The target is a DUF86 domain-containing protein from Aurantimicrobium.

Target sequence (residues named without a prefix): MVRRAYARYVDIQQACLAIERYAAESDIDEGMKFDAIRMRPVENGEAVKGLSKAERDATPEIPWNMISGMRDHLAHRYWDTAQPIVMNAATREIPVLLVAVTNVINTSQQEERDQYQ

Starting antibody Fv (H: for heavy, L: for light, each chain numbered sequentially): VH: QITLKESGPTLVKPTQTLTLTCTVSGFNLSIRLMHWIRQPPGKALEWLGVIYPNGGTSYNAAFMSRLTITKDNSKNQVVLTMNNMDPVDTATYYCARSRRLEPFIDYWGQGTLVTVSS VL: DIQMTQSPSSLSASVGDRVTITCKASQDIDDYLAWYQQKPGKAPKLLIYDASNRFTGVPDRFSGSGYGTDFTFTISSLQPEDIATYFCQQYDDYPLTFGQGTKLEIK

Here is the predicted structure of the unmutated complex.
């Protein structure tokens, strides 16, 4: 059975993986990197809406305010000033979010295994 | 199999500190949320608080000034400490397990009745 | 705090009857609701989570439905072993809160 909240964390993980892959790409210019990743912070924000407050409070290691901060920069229509902020976050902050989300996913999988042993 | 068992005193005098120990087996205490919940006679269940995998806690505001939850993963134990007990705190006390995501309670201890009277 | 109001507080029914218990939340909790069975002198057992999903090993005569504030728990054909108190619990926000319970008896 697919758990609803688990699916939201997988959504965040996949968006972070995409951001990290394109930010690390050495064969494309910075404008192309931004174009490749710019919708992913919006997708992260949508995934958070699918989580209850109790679920978010149970995972305080997730930097919830960073998710909303990146989404907000892209929502303000200042594209020429948003690019350096978003690209800087993609290299510094997204790796931290990715580790935290992956740990939540892994412990949720361990919970399922322990339940059936 | 998964088991949770509460142990500690069944009678406490007013103003004394209650300490209850929940001993668990069959699952990894370092990845689960553990809750303390009580049921006064004839009344609804009351959530007291939770301890997270990393040792952090959240408490019901009504009790937080006198409530502490700790755990020892190596001993498979979760400990409730509640100061300044009063006769209104007479209840059956349960430890309970939940998941981090969809934190419904999937397993409860058998409960232990704690009576507070002089 | 989110209050859970459960009705009825007690219920008497015959074997084979369809039994319905309701819970109402004081605010929208989406489907973050569970139903428990507690037999006298025993630990509560989880029956239904996320308003409508049966937990592992729970017979299919037990079901739940609802979203938002109004939730229903149903036993489609009451069995003698179903004598218990049933209660709902929300897990949308802390503190976790419970309905006051419905005591079910067989007549």
């Amino acid at each position: 059975m697919v758990r609803r909240a688990y699916a939201r964390y997988v959504d965040i993980q996949q968006a972070c993986l995409a951001i990290e892959r394109y930010a690390a790409e050495s064969d494309i210019d910075e404008g192309m990197k931004f174009d490749a990743i710019r919708m992913r912070p919006v997708e992260n924000g949508e995934a958070v809406k699918g989580l209850s407050k109790a679920e978010r409070d149970a995972t305080p290691e997730i930097p919830w305010n960073m998710i909303s901060g990146m989404r907000d920069h892209l929502a303000h229509r200042y594209w020429d000033t948003a690019q350096p902020i978003v690209m800087n976050a993609a290299t510094r902050e997204i790796p931290v979010l990715l580790v935290a989300v992956t740990n939540v996913i892994n412990t949720s999988q361990q919970e399922e295994r322990d339940q059936y042993q | 199999q998964i088991t949770l068992k509460e142990s500690g005193p069944t009678l406490v005098k007013p103003t004394q500190t209650l300490t209850l120990t929940c001993t668990v087996s069959g699952f990894n205490l370092s990845i689960r949320l553990m809750h303390w919940i009580r049921q006064p006679p004839g009344k609804a269940l009351e959530w007291l608080g939770v301890i997270y995998p990393n040792g952090g806690t959240s408490y019901n505001a009504a009790f937080m000034s006198r409530l502490t939850i700790t755990k020892d993963n190596s001993k498979n134990q979760v400990v409730l400490t509640m100061n300044n007990m009063d006769p209104v705190d007479t209840a059956t006390y349960y430890c309970a397990r939940s998941r981090r995501l969809e934190p419904f309670i999937d397993y409860w201890g058998q409960g232990t009745l704690v009576t507070v009277s002089s | 705090d989110i209050q859970m109001t459960q009705s009825p507080s007690s219920l008497s029914a015959s074997v084979g009857d369809r039994v319905t218990i309701t819970c109402k939340a004081s605010q929208d909790i989406d489907d973050y609701l569970a139903w428990y069975q507690q037999k006298p002198g025993k630990a509560p057992k989880l029956l239904i989570y996320d308003a409508s999903n049966r937990f592992t090993g729970v017979p299919d005569r037990f079901s739940g439905s609802g979203y938002g504030t109004d939730f229903t728990f149903t036993i489609s054909s009451l069995q003698p072993e179903d004598i218990a108190t049933y209660f709902c619990q929300q897990y949308d926000d802390y503190p976790l809160t419970f309905g006051q319970g419905t005591k079910l008896e067989i007549k």

Every statement about binding here is a prediction drawn from a modelled interface, so structures and outcomes alike are computed, not measured.

Problem 1. What does H:Y52W, in CDR-H2, do to the starting design?

Solution. Predicted binding is essentially unchanged. The tyrosine rests against target D57 and A58, and tryptophan keeps those contacts while reaching P60. The larger ring fits but brings no evident benefit. The starting design remains the parent, the best design so far, on which the next round builds.

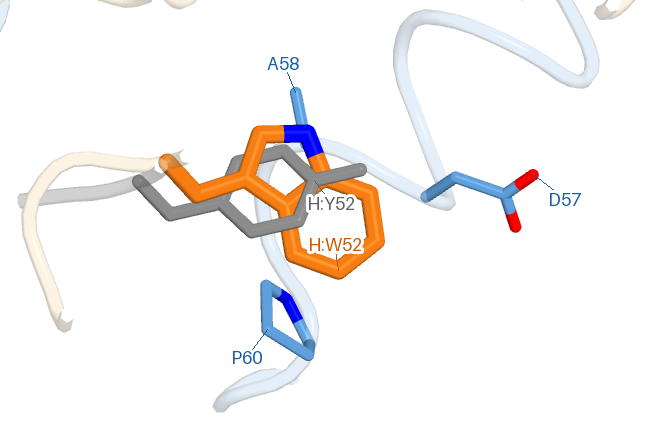
H:Y52W beside target D57, A58 and P60, with the old side chain gray, the new one orange and target residues blue. The close-ups each come from a single predicted structure, whose polar contacts are dashed; only those that persist from model to model count as bonds in the text.

Problem 2. How does H:R32Y, in CDR-H1, compare with the parent?

Solution. The substitution is predicted to be tolerated, with no gain. Arginine lies against target E111 and hydrogen-bonds to its backbone, whereas tyrosine keeps only the packing. H:L101 also trades target A5 for S108. The hydrogen bond appears dispensable here, and the parent stays.

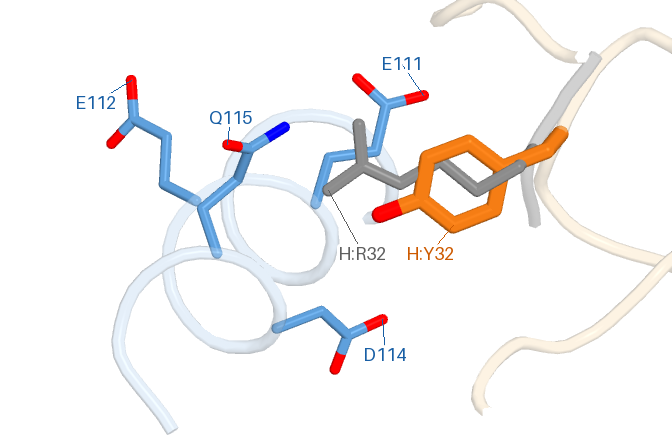
H:R32Y with target E111, E112, D114 and Q115.

Problem 3. H:I31T in CDR-H1 comes with H:P103D in CDR-H3. What happens?

Solution. Predicted affinity is far lower, and neither is kept. In the parent, H:I31 packs against target Q110 and E111, while H:P103 grazes A54 and E55. The variant cannot be placed reliably on the target. Reduced nonpolar contact, a looser loop or a new carboxylate near E55 could each contribute.

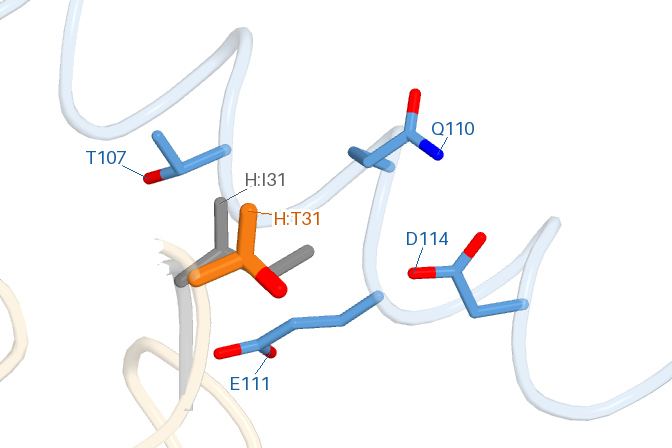
H:I31T, overlaid on the parent's pose, near target T107, Q110, E111 and D114.

Problem 4. What follows from H:P53R, in CDR-H2?

Solution. This variant is predicted to bind more tightly and becomes the parent. Proline makes no lasting contact with the target, but the long arginine reaches T107. H:I31 gains target D114, although H:L101 loses Y6 and V104. The added reach toward the helix bearing T107 and D114 plausibly outweighs those losses.

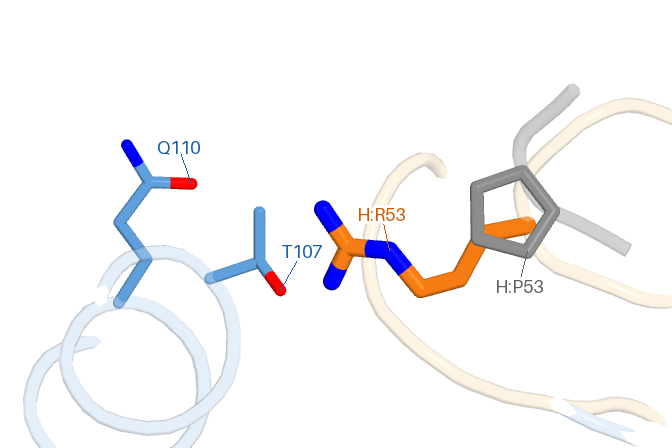
H:P53R with target T107 and Q110.

Problem 5. How do the neighbouring CDR-H3 substitutions H:R100N and H:L101W fare together?

Solution. By the model, the variant is much less likely to bind, so the parent stands. H:R100 forms a salt bridge with target E61 and a hydrogen bond with T107, and H:L101 sits against A5 and Y9. No dependable complex emerges for the variant. Asparagine cannot supply the charge and tryptophan may be too bulky, but their effects cannot be separated.

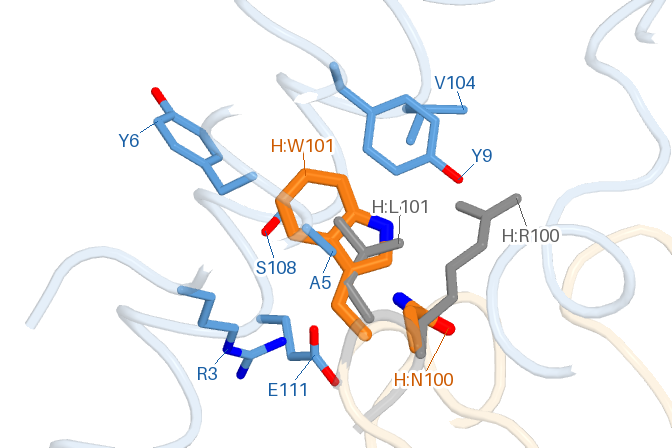
H:R100N and H:L101W among target R3, A5, Y6, Y9, V104, S108 and E111.

Problem 6. H:R99M removes a charge from CDR-H3. What is the effect?

Solution. Predicted binding is sharply reduced, and arginine stays. Methionine preserves the packing against target R3 and E111 and removes a positive charge close to R3, but it forfeits the salt bridge to E112. Hydrogen bonds from H:E102 and L:Y32 to target E55 also disappear. Since the packing survives, the charge pairing is probably what matters here.

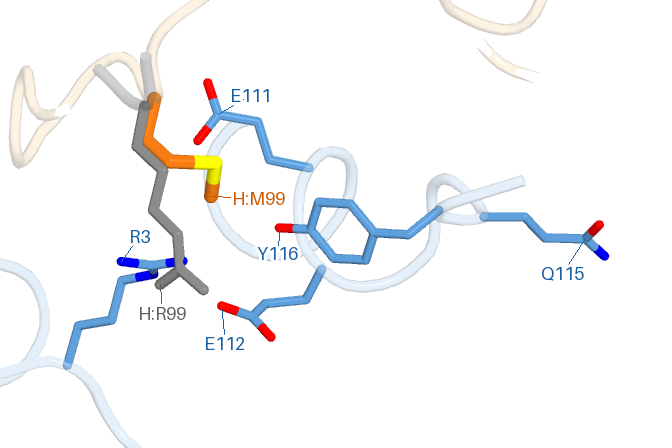
H:R99M with target R3, E111, E112, Q115 and Y116.

Problem 7. This round alters each heavy-chain CDR, through H:N28Y, H:R53N and H:L101K. What results?

Solution. The set is predicted to be severely damaging and is dropped. In the parent, H:N28 brushes target D114, H:R53 meets T107, and H:L101 packs against A5 and Y9. The variant's placement is uncertain. Burying a charged lysine in the leucine's largely nonpolar site could be costly, though the other substitutions may share the blame.

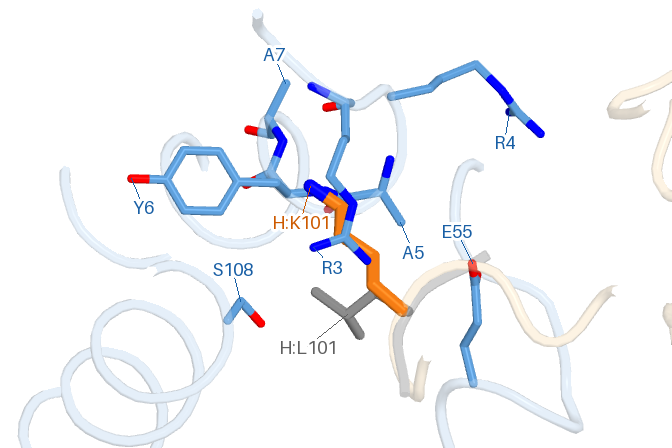
H:L101K, overlaid on the parent's pose, near target R3 through A7, E55 and S108.

Problem 8. What comes of combining H:N28D in CDR-H1, H:S98F in CDR-H3 and L:D92K in CDR-L3?

Solution. Predicted affinity falls far below that of the parent, which is retained. H:N28 and H:S98 only skim target D114 and E111, respectively, while L:D92 makes backbone hydrogen bonds with K53 and A54. No trustworthy arrangement is found for the variant. Crowding by phenylalanine and repulsion between the new lysine and target K53 are possible causes.

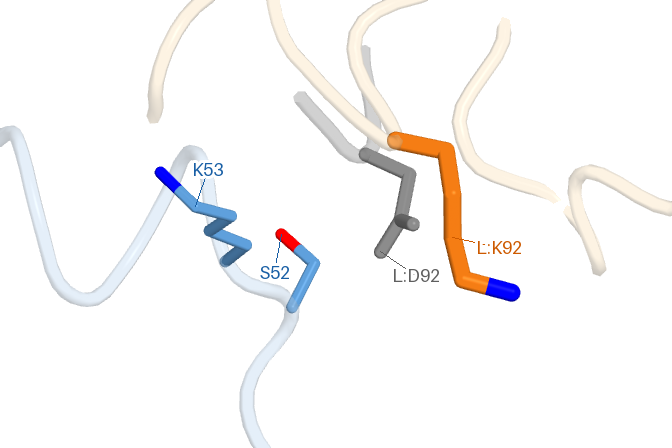
L:D92K next to target S52 and K53.

Problem 9. L:D92E lengthens a CDR-L3 side chain without changing its charge. How does it do?

Solution. The variant is predicted to bind more weakly and is set aside. Glutamate retains the backbone bonds to target K53 and A54 and adds contact with S52. However, H:E102 loses hydrogen bonds to target A5 and E55, and H:L101 shifts from A5 to Y6 and S108. The local contacts do not explain the decline, so the cost may lie in CDR-H3.

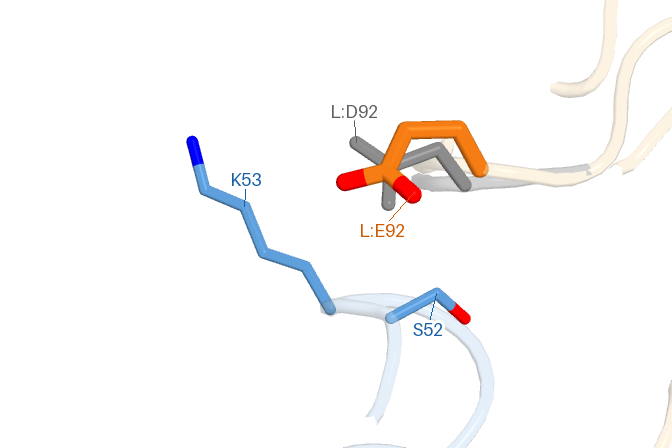
L:D92E next to target S52 and K53.

Problem 10. How does the design respond to H:S58E in CDR-H2 with L:Y32E in CDR-L1?

Solution. Predicted binding is greatly reduced, and the parent holds. L:Y32 packs against target R4, S52 and E55 and hydrogen-bonds to E55 and the G50 and S52 backbone. Glutamate gains a salt bridge to R4 but loses those hydrogen bonds and sits near acidic E55. H:E58, replacing a serine with no stable contact, approaches target D57. Repulsion at either site may compound the loss of the ring.

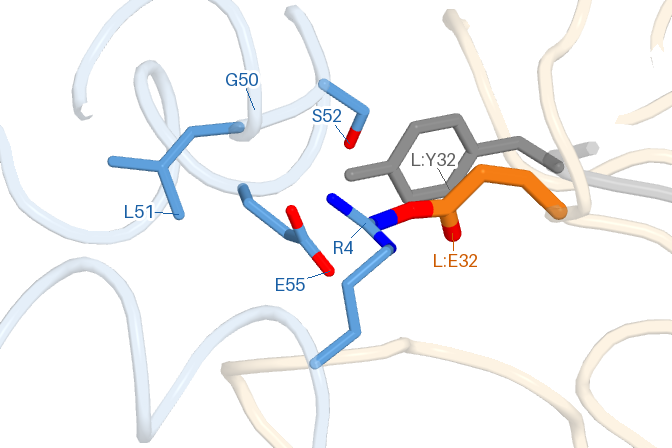
L:Y32E with target R4, G50, L51, S52 and E55.

Problem 11. What happens when H:R32Y is joined by H:S98H in CDR-H3 and L:D92Q in CDR-L3?

Solution. The model makes this variant far less likely to bind, and nothing carries forward. In this parent, H:R32 forms salt bridges with target E111 and D114, which tyrosine cannot make. H:S98 lightly touches E111, and L:D92 bonds to the K53 and A54 backbone. Without a reliable structure of the variant, the cause stays open. As in round 8, H:S98 is enlarged and L:D92 replaced.

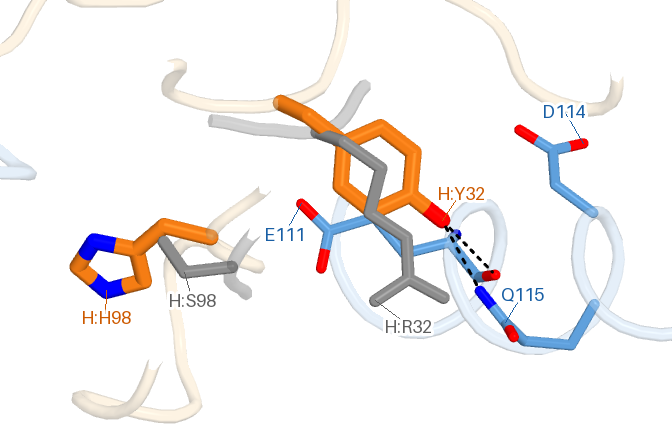
H:R32Y and H:S98H near target E111, D114 and Q115.

Problem 12. Consider H:R53G, H:P103E and L:Y32A, in CDR-H2, CDR-H3 and CDR-L1. What is their joint effect?

Solution. Predicted affinity is lower, so the parent continues. Glycine gives up the contact with target T107, and H:E103 merely grazes A54 and A58 where proline packed against E55. Alanine loses the tyrosine's whole network around target R4, S52 and E55. The decline probably reflects this thinner interface, with no single substitution isolated.

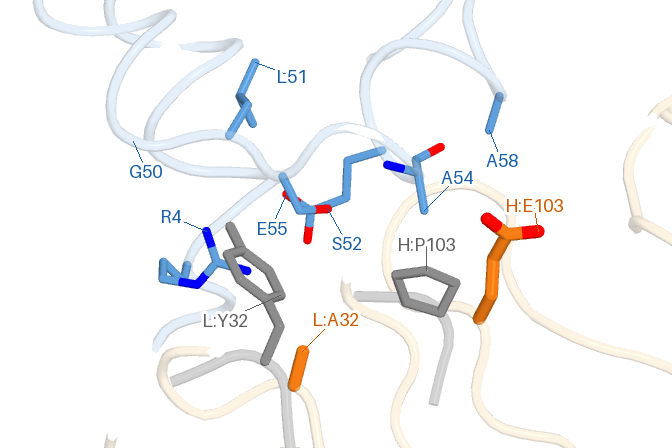
L:Y32A and H:P103E with target R4, G50, L51, S52, A54, E55 and A58.

Problem 13. How does H:R53D in CDR-H2 fare alongside H:L101V and H:E102G in CDR-H3?

Solution. Together they are predicted to be tolerated, without displacing the parent. Aspartate loses target T107, and glycine loses the salt bridge to R3 while keeping a backbone bond to E55. Valine nestles against A5, Y6, Y9 and S108, and H:R99 gains target V2 and Q115. These gains may offset the losses, so neither H:R53 nor H:E102 looks indispensable in this setting.

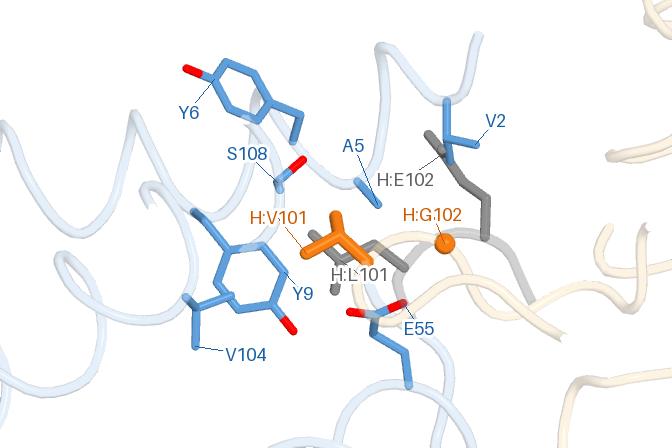
H:L101V and H:E102G among target V2, A5, Y6, Y9, E55, V104 and S108.

Problem 14. What does H:G26L, at the start of CDR-H1, do?

Solution. Predicted binding stays about level, and the parent is kept. Neither glycine nor leucine engages the target consistently, although H:L101 picks up target V104. This position seems too remote for extra nonpolar surface to help.

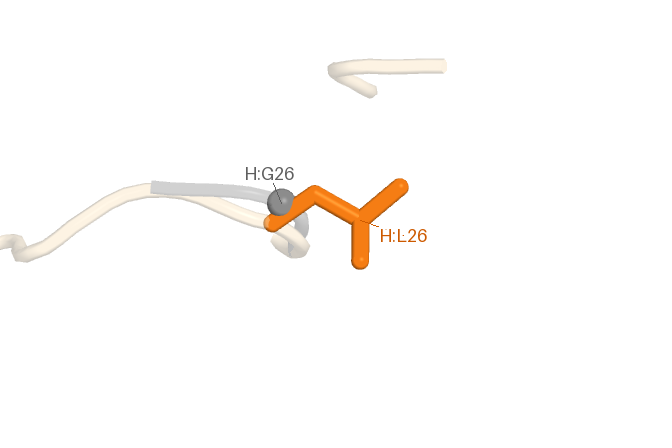
H:G26L, with no target residue near enough to be drawn.

Problem 15. H:R32Y and H:Y52W now come with H:R100L in CDR-H3. What is the outcome?

Solution. Predicted binding is improved, and all three enter the new parent. H:L100 gives up arginine's salt bridge to target E61, packs against T59, V104 and T107, and keeps the backbone bond to E111. H:R53 now pairs with E61 instead. H:Y32 trades its salt bridges for a hydrogen bond to D114, H:R99 gains a salt bridge to E111, and H:W52 adds D57 to its contact with A58.

Other arginines thus seem to take over the vacated acids while leucine supplies nonpolar packing. The aromatic substitutions were each neutral alone, but on a different parent, so leucine cannot take sole credit.

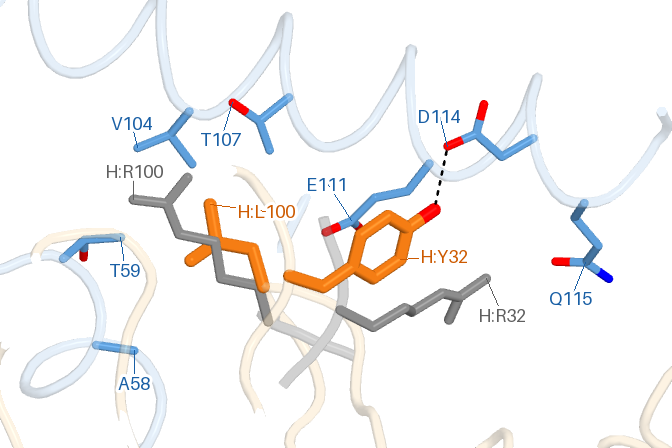
H:R100L and H:R32Y with target A58, T59, V104, T107, E111, D114 and Q115.

Problem 16. What follows from the reversal H:Y32R together with H:R97Q, at the base of CDR-H3?

Solution. The pair is predicted to be advantageous and is carried forward. H:R32 replaces tyrosine's hydrogen bond to target D114 with a salt bridge to E111 and a hydrogen bond to Q115. Neither H:R97 nor H:Q97 has a persistent target contact. Elsewhere, H:R99 reaches target M1 and L:Y49 bonds to the V2 backbone, while some contacts lapse, including a hydrogen bond from H:R53 to T107. Either the restored charge pairing or an indirect effect of glutamine on the loop could be responsible.

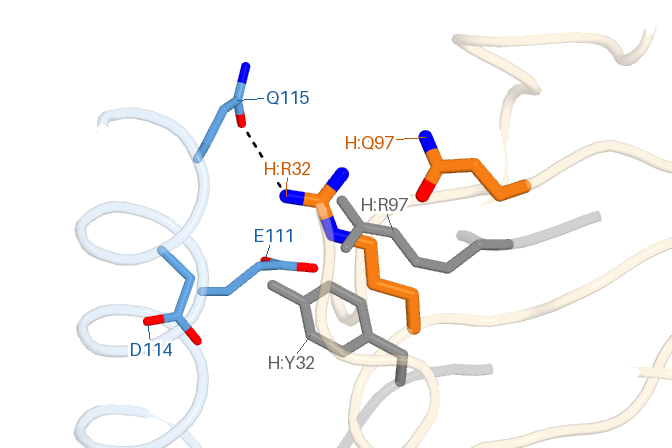
H:Y32R and H:R97Q with target E111, D114 and Q115.

Problem 17. L:D92I puts a branched, nonpolar side chain in CDR-L3. How does it compare?

Solution. Predicted affinity is about the same, and the parent remains. Isoleucine keeps the backbone bond to target A54 but loses that to K53, while hydrogen bonds appear from H:R53 to N103 and T107 and from L:Y32 to E55. A position that binds through its backbone apparently need not be acidic, though round 9 shows that its side chain can still matter.

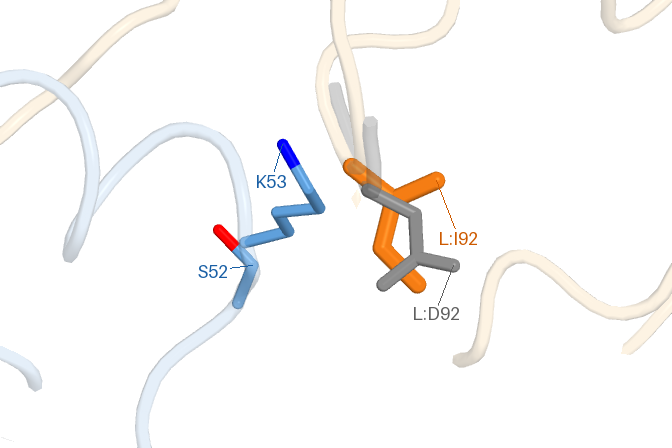
L:D92I next to target S52 and K53.

The best design overall comes from round 16. It differs from the start by H:Y52W, H:P53R, H:R97Q and H:R100L, and it is predicted to bind far more tightly, with a confidently modelled interface.

Final sequence: VH: QITLKESGPTLVKPTQTLTLTCTVSGFNLSIRLMHWIRQPPGKALEWLGVIWRNGGTSYNAAFMSRLTITKDNSKNQVVLTMNNMDPVDTATYYCAQSRLLEPFIDYWGQGTLVTVSS VL: DIQMTQSPSSLSASVGDRVTITCKASQDIDDYLAWYQQKPGKAPKLLIYDASNRFTGVPDRFSGSGYGTDFTFTISSLQPEDIATYFCQQYDDYPLTFGQGTKLEIK

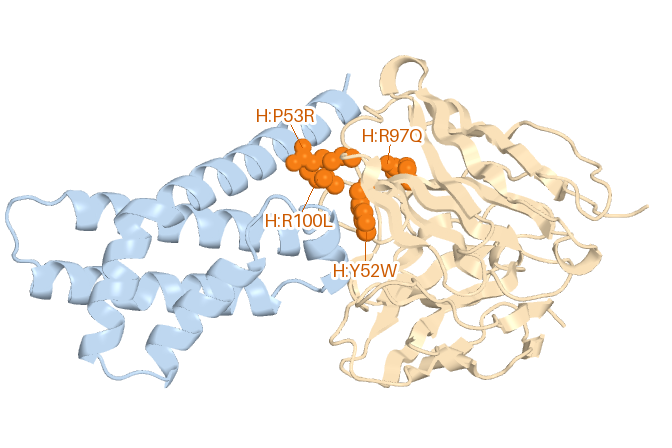
The whole final complex, with the target pale blue, the binder pale orange and side chains that differ from the start as orange spheres.

Against this target, the predictions favor positive charge facing the acidic helix around E111 and E112. Arginine at H:99 has the clearest support, while H:32 can accept tyrosine in some settings. They also favor a long arginine at H:53, able to reach target T107 or E61, and an aromatic ring at H:52 against D57 and A58. At the tip of CDR-H3, moderately sized nonpolar residues suit the site: leucine at H:100 near T107, with H:R53 covering E61, and leucine or valine at H:101 against Y6 and Y9. Those CDR-H3 preferences rest on combined substitutions.

In the light chain, the models favor keeping L:Y32 against target S52, the backbone of L:D92 against K53 and A54, and the acids L:D31 and L:D50 beside R4, although those two are never varied. They argue against removing the charge of H:R99 or placing glutamate at L:92. More tentatively, because the substitutions came in groups, they disfavor bulky residues at H:98, tryptophan or lysine at H:101, and new acids at H:58, H:103 or L:32, close to target E55 and D57.